# Designing a nanobody against an anti-sigma factor antagonist

The target is an anti-sigma factor antagonist from Alphaproteobacteria.

Target sequence: MPAMRRQIDVQTEQRHGYTVIRPRGEIDLHVSNDLRHALLKAVNAGAHVIVDMAGVNYIDSSGIASLIEAFQRARTRDQRFRLAAVPDSAMRVMRIAQLDRVFWIYDTVAAAAGEDA

Starting nanobody, numbered sequentially along the chain: QVQLQESGGGLVQPGGSLTLSCAASGYILFIKAMGWFRQAPGKENEGVAAILGDDGRATYADSVKGRFTISRDNAKDTVYLRMNSLKPEDTAIYYCASSTSDSTDFSTFNYWGQGTQVTVSS

Co-folded model of the target and the binder:
Amino acid sequence: MPAMRRQIDVQTEQRHGYTVIRPRGEIDLHVSNDLRHALLKAVNAGAHVIVDMAGVNYIDSSGIASLIEAFQRARTRDQRFRLAAVPDSAMRVMRIAQLDRVFWIYDTVAAAAGEDA
Amino acid sequence: QVQLQESGGGLVQPGGSLTLSCAASGYILFIKAMGWFRQAPGKENEGVAAILGDDGRATYADSVKGRFTISRDNAKDTVYLRMNSLKPEDTAIYYCASSTSDSTDFSTFNYWGQGTQVTVSS
Repeated sequence: MPAMRRQIDVQTEQRHGYTVIRPRGEIDLHVSNDLRHALLKAVNAGAHVIVDMAGVNYIDSSGIASLIEAFQRARTRDQRFRLAAVPDSAMRVMRIAQLDRVFWIYDTVAAAAGEDA
Repeated sequence: QVQLQESGGGLVQPGGSLTLSCAASGYILFIKAMGWFRQAPGKENEGVAAILGDDGRATYADSVKGRFTISRDNAKDTVYLRMNSLKPEDTAIYYCASSTSDSTDFSTFNYWGQGTQVTVSS
């Protein structure tokens, strides 16, 4: 049995004109395609996307690549693609590649959705 | 590195219309805003219009409000400036510009293209 393959928990909700996608746990090579699929499904459906990163304990280059691909797809479609609540550990990985300068990043999902006004 | 290439400049009569295009290439994912500046003969550069990359909010100089419209087509990595009701005072070299700041504040724009001439004359 292939019971050794790890899966990532990804929750999805609709919020104020956005699809909010909440990956939880460690995102690495073994689960990055699951994240990629969830993100692209929302983008291909025409959604504006917020990725709530609060539950992401760890992310490597494969998880980062999934975020970049979804971001590029959303950009080409004129869909907003925003990150929220990025933990310090994930932010450090992103800064090494200067991706903190690429993504639109907010402290909270509410801020990313424009609800803090 | 980002490259910005303007096109669409030319000679037009007062009251006429013209649309400028700016195609971006290279490291475009770092661009957070794009805009247009102009420099008339003997004058300093001034911001004309700017548009945010994320939500498309635009800002205009007072002198062009209601006459000029900035827009974008991210599938083509292109920003446009539609100029209506042109006046001799609009005669200038128009520069496409980009910013890595998430702001339409003209002071944040730090990279420019080569420019395209717009001449409004009878």

Every structure and outcome described here is a computed prediction, and none rests on a measurement.

## Side chains of CDR1 and CDR2

What does the swap F30G do in the binder's CDR1?

Prediction: F30G is expected to give a weaker binder than the starting design. F30 rests against target Q98, R101 and V102, whereas glycine only grazes the last two. Losing the ring's packing surface is the likely cost.

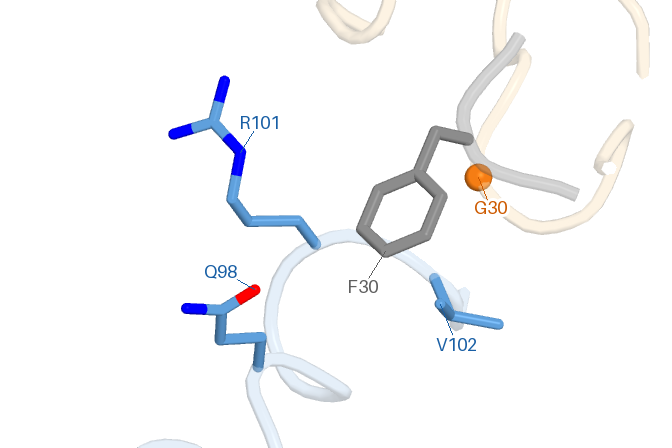
F30G beside target Q98, R101 and V102, with the old side chain in gray, the new one in orange and target residues in blue. Here and below, any dashes link polar atoms that lie close in one sampled model; the text counts only contacts that most of the models share.

How does I28R, in the same loop, compare with the starting design?

Prediction: With I28R, predicted affinity is much lower. I28 only brushes target R75, yet the arginine variant cannot be placed reliably on the target. A longer, positively charged side chain may be repelled by R75.

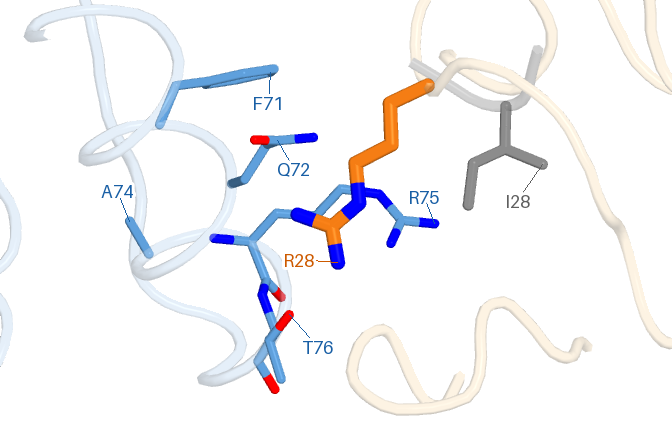
I28R laid onto the earlier design's pose, near target F71, Q72, R75 and T76.

What follows when D54Y puts an aromatic ring in the binder's CDR2?

Prediction: D54Y is predicted to diminish binding greatly. D54 forms a salt bridge with target R82 and lies against R80 and W104, while the variant has no dependable binding pose. Lost charge and added bulk could both contribute. The starting design remains the current lead.

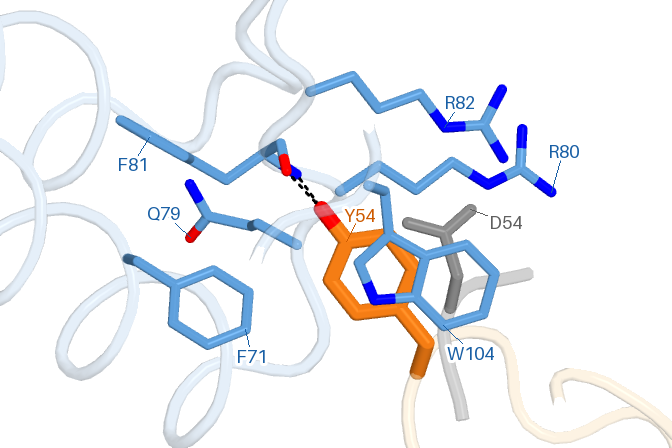
D54Y among target residues including R80, R82 and W104.

## CDR3 and the region around target W104

What is the effect of S101R in the binder's CDR3?

Prediction: S101R is predicted to boost binding, and this variant becomes the current lead. Neither serine nor arginine keeps a steady contact with the target, so the contacts do not explain the gain.

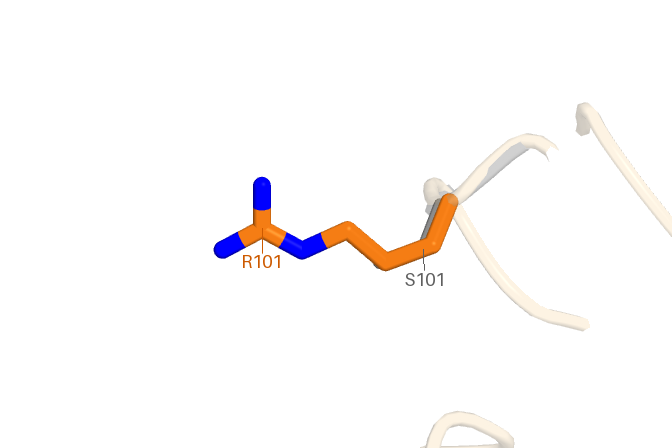
S101R, with no target residue close enough to be drawn.

With S101R carried forward, how does K32W fare in CDR1?

Prediction: The K32W variant is far inferior by the score. In the current lead, K32 hydrogen-bonds to the backbone of target R101 and F103 and leans on V102 and W104. With tryptophan, no convincing complex emerges. Lysine's flexible chain and amino tip suit backbone carbonyls, and a rigid indole probably cannot reach them in the same way.

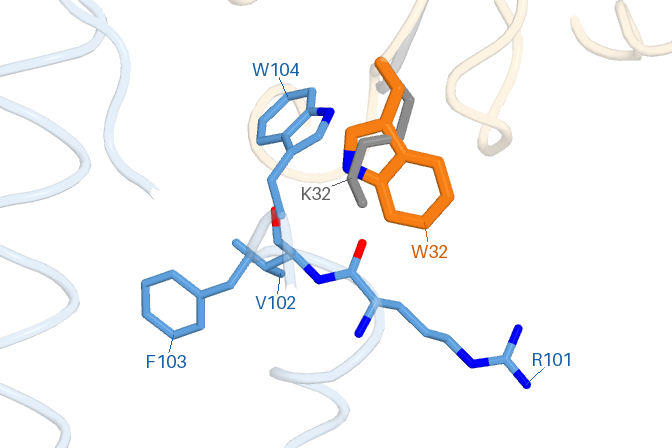
K32W overlaid on the earlier design's pose, with target R101, V102, F103 and W104.

What happens when G53L adds a side chain to CDR2?

Prediction: G53L is expected to make a much weaker binder. G53 lightly touches target W104, while leucine grazes R75 instead. Binder R72 loses its salt bridge with target D78, and binder N74 loses hydrogen bonds with target R75. New contacts, from the binder's I28 backbone to R75 and from its L29 to target F71, do not compensate. Such scattered changes suggest that the added bulk shifts the whole nanobody.

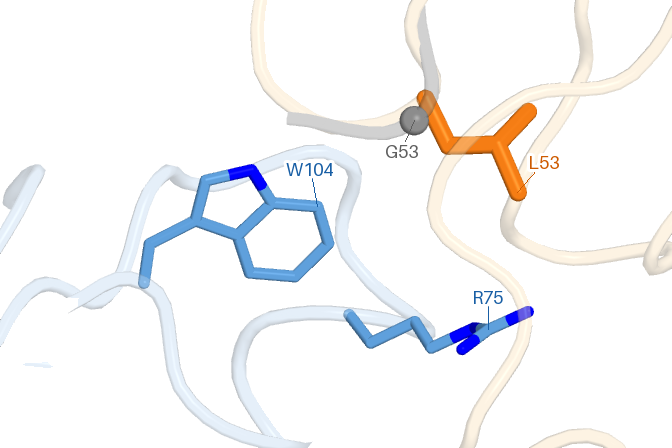
G53L with target R75 and W104.

## CDR1 and its target partners

How does the binder respond to proline in the swap I28P?

Prediction: Predicted affinity is lower for I28P than for the current lead. Both residues make only glancing contact with target R75. Binder L29 and A75 gain packing against target R75 and T76 respectively, but binder N74 loses hydrogen bonds to target D78 and the R75 backbone. Proline may reshape the loop enough to disturb this framework contact.

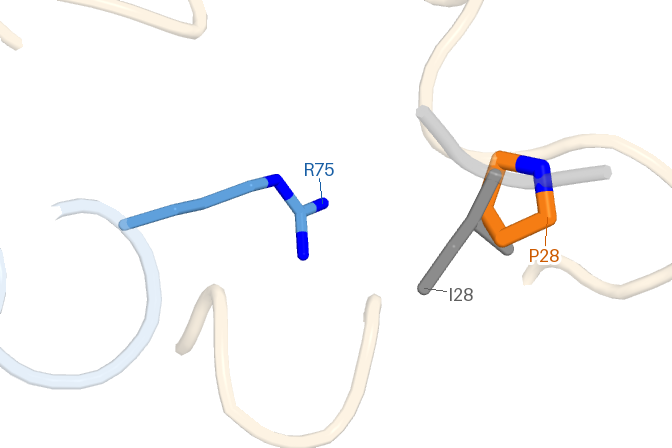
I28P next to target R75.

What does K32F, with a smaller ring than tryptophan, do to the binder?

Prediction: K32F is predicted to diminish binding sharply. Lysine's hydrogen bonds to the backbone of target R101 and F103 give way to an uncertain pose. The phenylalanine side chain cannot donate such bonds, and the two aromatic swaps together suggest that hydrophobic surface is no substitute for the amino group.

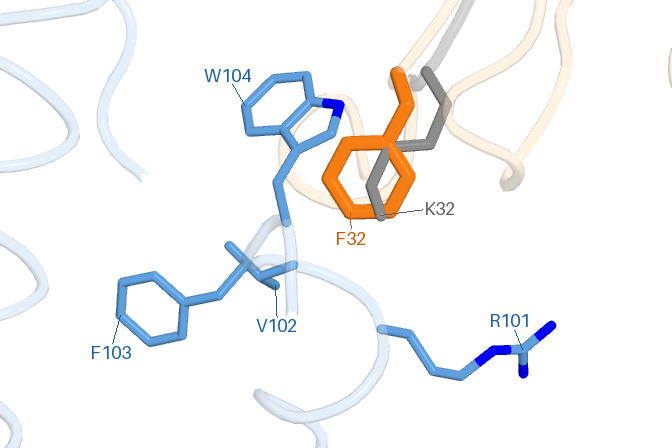
K32F with target R101, V102, F103 and W104.

Where does F30S, with its small polar side chain, leave the binder?

Prediction: F30S is far inferior to the current lead by the score. Packing against target Q98, R101 and V102 dwindles to a faint touch on R101. Binder D102 gains a hydrogen bond to target Y106, while binder N74 loses its bond to the target R75 backbone. As with glycine, the missing ring seems the main problem.

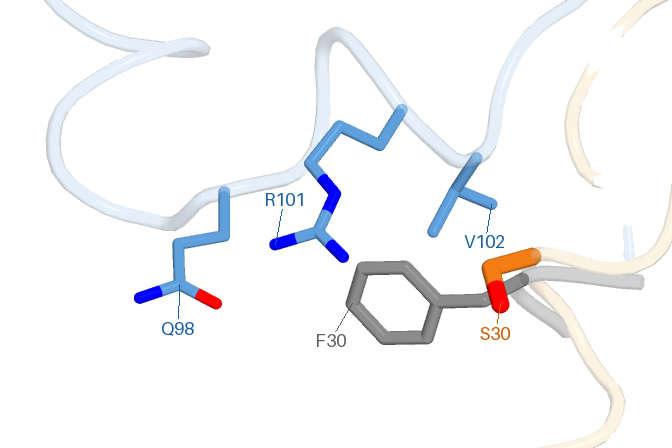
F30S beside target Q98, R101 and V102.

## Loop backbones and the patch at target R80 and R82

What comes of placing proline in CDR3 with S103P?

Prediction: The S103P variant is expected to be a stronger binder and becomes the current lead, retaining S101R. Neither residue holds a contact with the target, but other contacts rearrange. Binder L29 trades packing on target V102 for F71, binder K32 exchanges packing on V102 for a hydrogen bond to its backbone, and binder D102 loses its hydrogen bond to target W104. Proline may stiffen CDR3 in a useful shape.

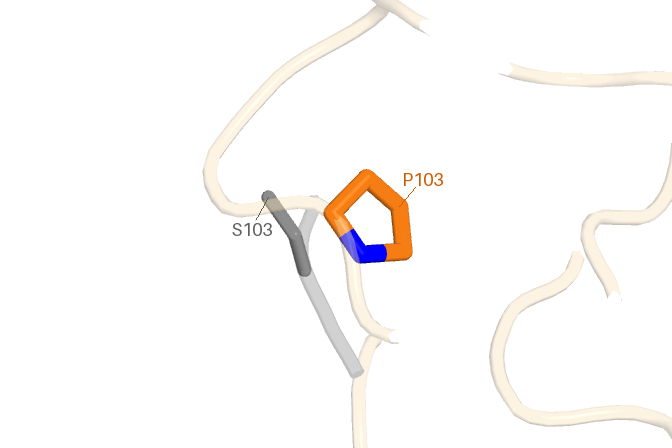
S103P, with no target residue near enough to show.

How does G53N, a polar swap in CDR2, compare with this lead?

Prediction: G53N has a much lower predicted affinity. Like leucine, asparagine skims target R75 in place of W104. Binder D55 gains packing against target R80, but binder N74 stops packing against R75. Since polar and nonpolar side chains both fare poorly, the position probably needs glycine's small size or backbone freedom.

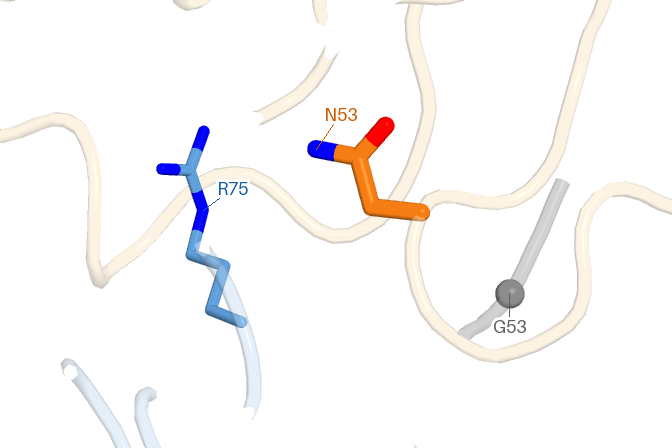
G53N near target R75, with the old binder laid onto the new pose.

What if D54M replaces the binder's acid with a flexible hydrophobic chain?

Prediction: D54M is expected to yield a far weaker binder. Methionine still lies against target R80 and W104 and also reaches F71 and R75. However, the salt bridge with target R82 disappears, and binder F30 loses its packing on target Q98. Broader packing apparently cannot repay the lost charge pair.

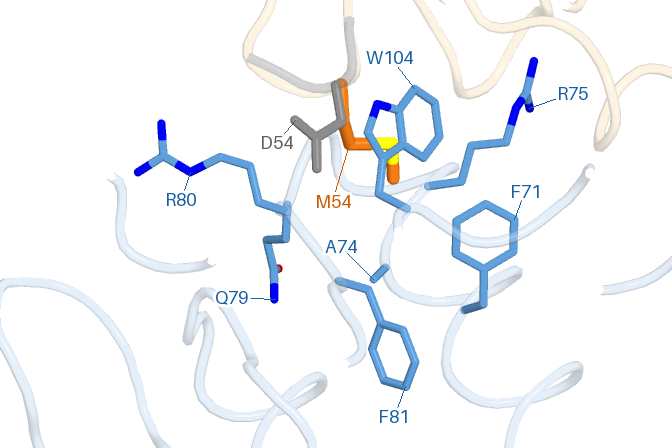
D54M among target residues including F71, R75, R80 and W104.

And what of D54N, which keeps the shape but removes the charge?

Prediction: D54N is inferior by the score, though less severely than D54M. Asparagine preserves the packing against target R80 and W104 and replaces the R82 salt bridge with a hydrogen bond. This close comparison suggests that the negative charge itself matters, and that a neutral polar group recovers only part of its value.

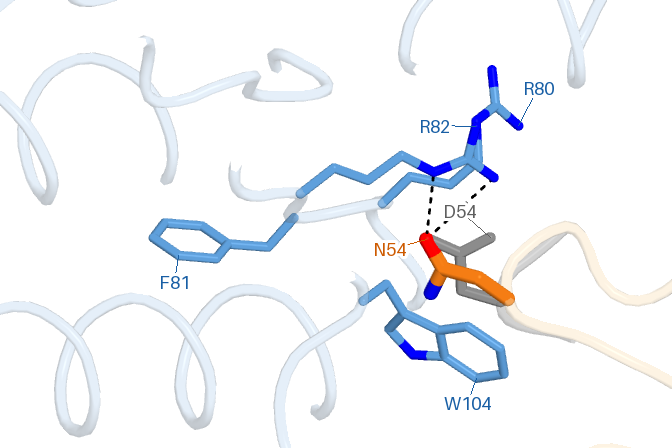
D54N with target R80, F81, R82 and W104.

What does constraining the CDR1 backbone with F30P do?

Prediction: F30P is predicted to diminish binding greatly. Where F30 sits against target Q98, R101 and V102, the proline variant has no trustworthy placement. Proline lacks the aromatic ring's reach and may also bend the loop.

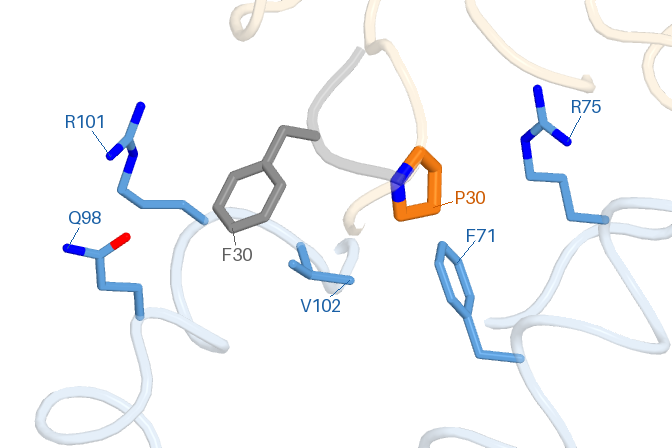
F30P laid onto the earlier design's pose, with target F71, R75, Q98, R101 and V102.

How does CDR2 respond to the positive charge of G53K?

Prediction: Predicted affinity is far lower with G53K. Glycine sits just within reach of target W104, but with lysine the complex cannot be modelled confidently. Repulsion from target R75 is possible, although crowding or backbone strain would better account for leucine, asparagine and lysine together.

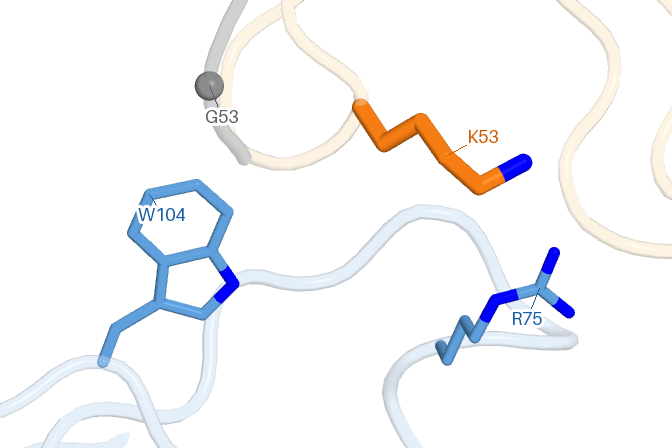
G53K overlaid on the earlier design's pose, near target R75 and W104.

What happens when D54G removes the neighboring binder side chain altogether?

Prediction: The D54G variant is expected to be a much weaker binder. Glycine has no side chain to pair with target R82 or to rest on R80 and W104, and the pose becomes uncertain. Excess bulk therefore seems insufficient to explain the losses at this position, since every replacement lacks aspartate's charge.

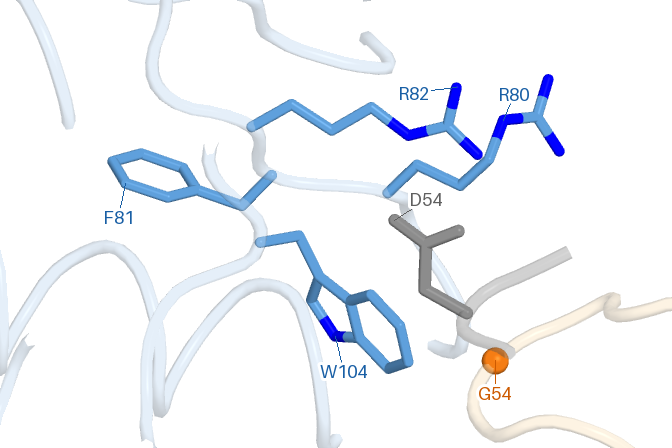
D54G laid onto the earlier design's pose, with target R80, F81, R82 and W104.

## The helix at target F71 and the binder's CDR3

How does L29P in CDR1 affect the current lead?

Prediction: L29P is far inferior by the score. Leucine nestles against F71 and Q72 on a target helix, whereas proline contacts target V102 instead. Lost hydrophobic packing on that helix and a constrained loop are both plausible causes, and this swap cannot separate them.

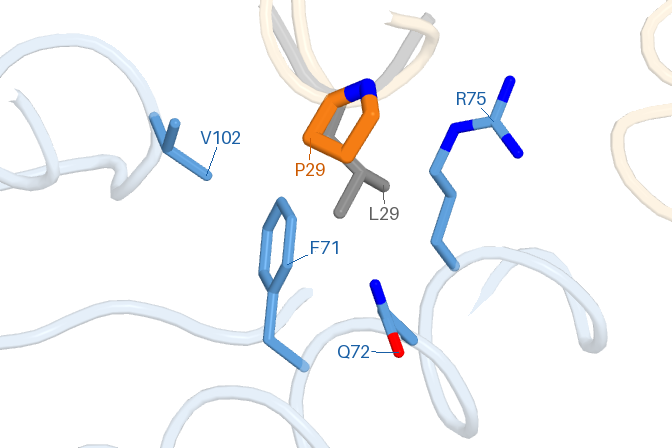
L29P with target F71, Q72, R75 and V102.

What results when D102S removes a negative charge from CDR3?

Prediction: D102S leaves predicted affinity about the same and is not carried forward. Binder D102 rests on target W104, which serine only brushes. That packing appears to add little, and unlike binder D54, this aspartate has no salt bridge with the target to lose.

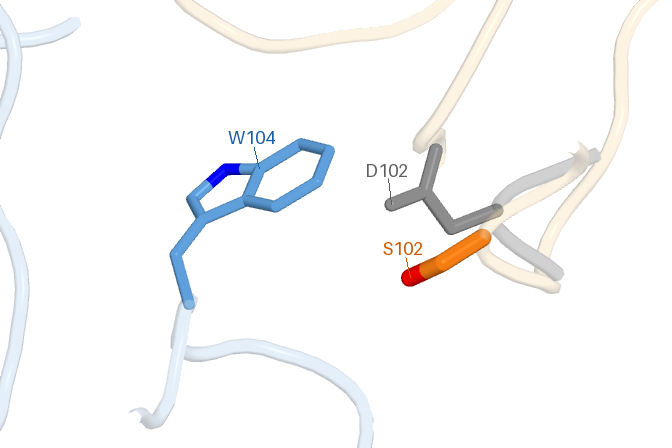
D102S beside target W104.

What does T108D do by adding a negative charge elsewhere in CDR3?

Prediction: T108D is predicted to boost binding and joins the current lead. Neither threonine nor aspartate makes a lasting target contact, so the contacts leave the benefit unexplained. An indirect effect on loop shape or overall charge is possible.

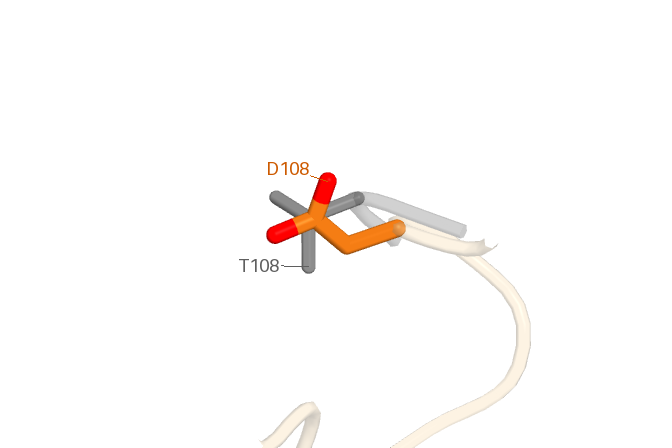
T108D, with no target residue within drawing distance.

## The whole interface

The best design overall carries S101R, S103P and T108D. It is far superior to the starting design by the score, and its interface is modelled with confidence.

Final sequence: QVQLQESGGGLVQPGGSLTLSCAASGYILFIKAMGWFRQAPGKENEGVAAILGDDGRATYADSVKGRFTISRDNAKDTVYLRMNSLKPEDTAIYYCASSTRDPTDFSDFNYWGQGTQVTVSS

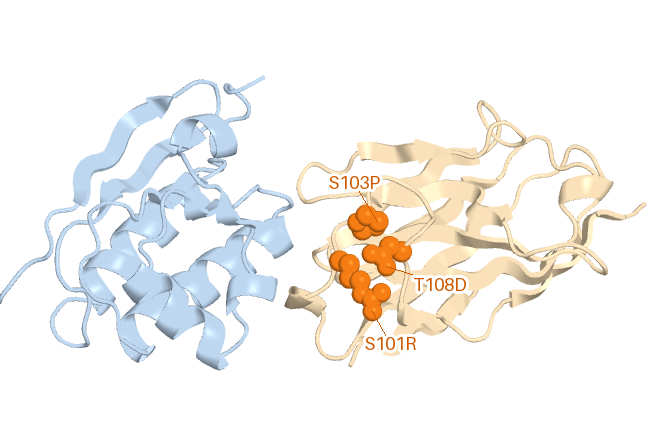
The whole final complex, with the target in pale blue, the binder in pale orange and the side chains changed by S101R, S103P and T108D as orange spheres.

The predictions favor a binder anchored by CDR1 and CDR2. Binder position 29 suits leucine against target F71 and Q72, and position 30 suits a large hydrophobic ring against target Q98, R101 and V102. Position 32 favors lysine, which bonds to the backbone of target R101 and V102 and rests on W104. Position 54 favors a short acid that pairs with target R82 beside R80 and W104. Glycine is best kept at 53 and isoleucine at 28, despite their light contacts.

The framework adds polar contacts: binder R72 pairs with target D78, binder D77 pairs with target R75, and binder N74 hydrogen-bonds to both target residues. No swap tests these positions directly, but several variants with lower predicted affinity disturb N74.

The predictions argue against aromatics at binder position 32, small residues at 30, a neutral residue at 54, added side chains at 53, arginine at 28 and proline at 28 to 30. They favor preserving those residues while tuning CDR3 positions that have no steady target contact, here with arginine at 101, proline at 103 and aspartate at 108.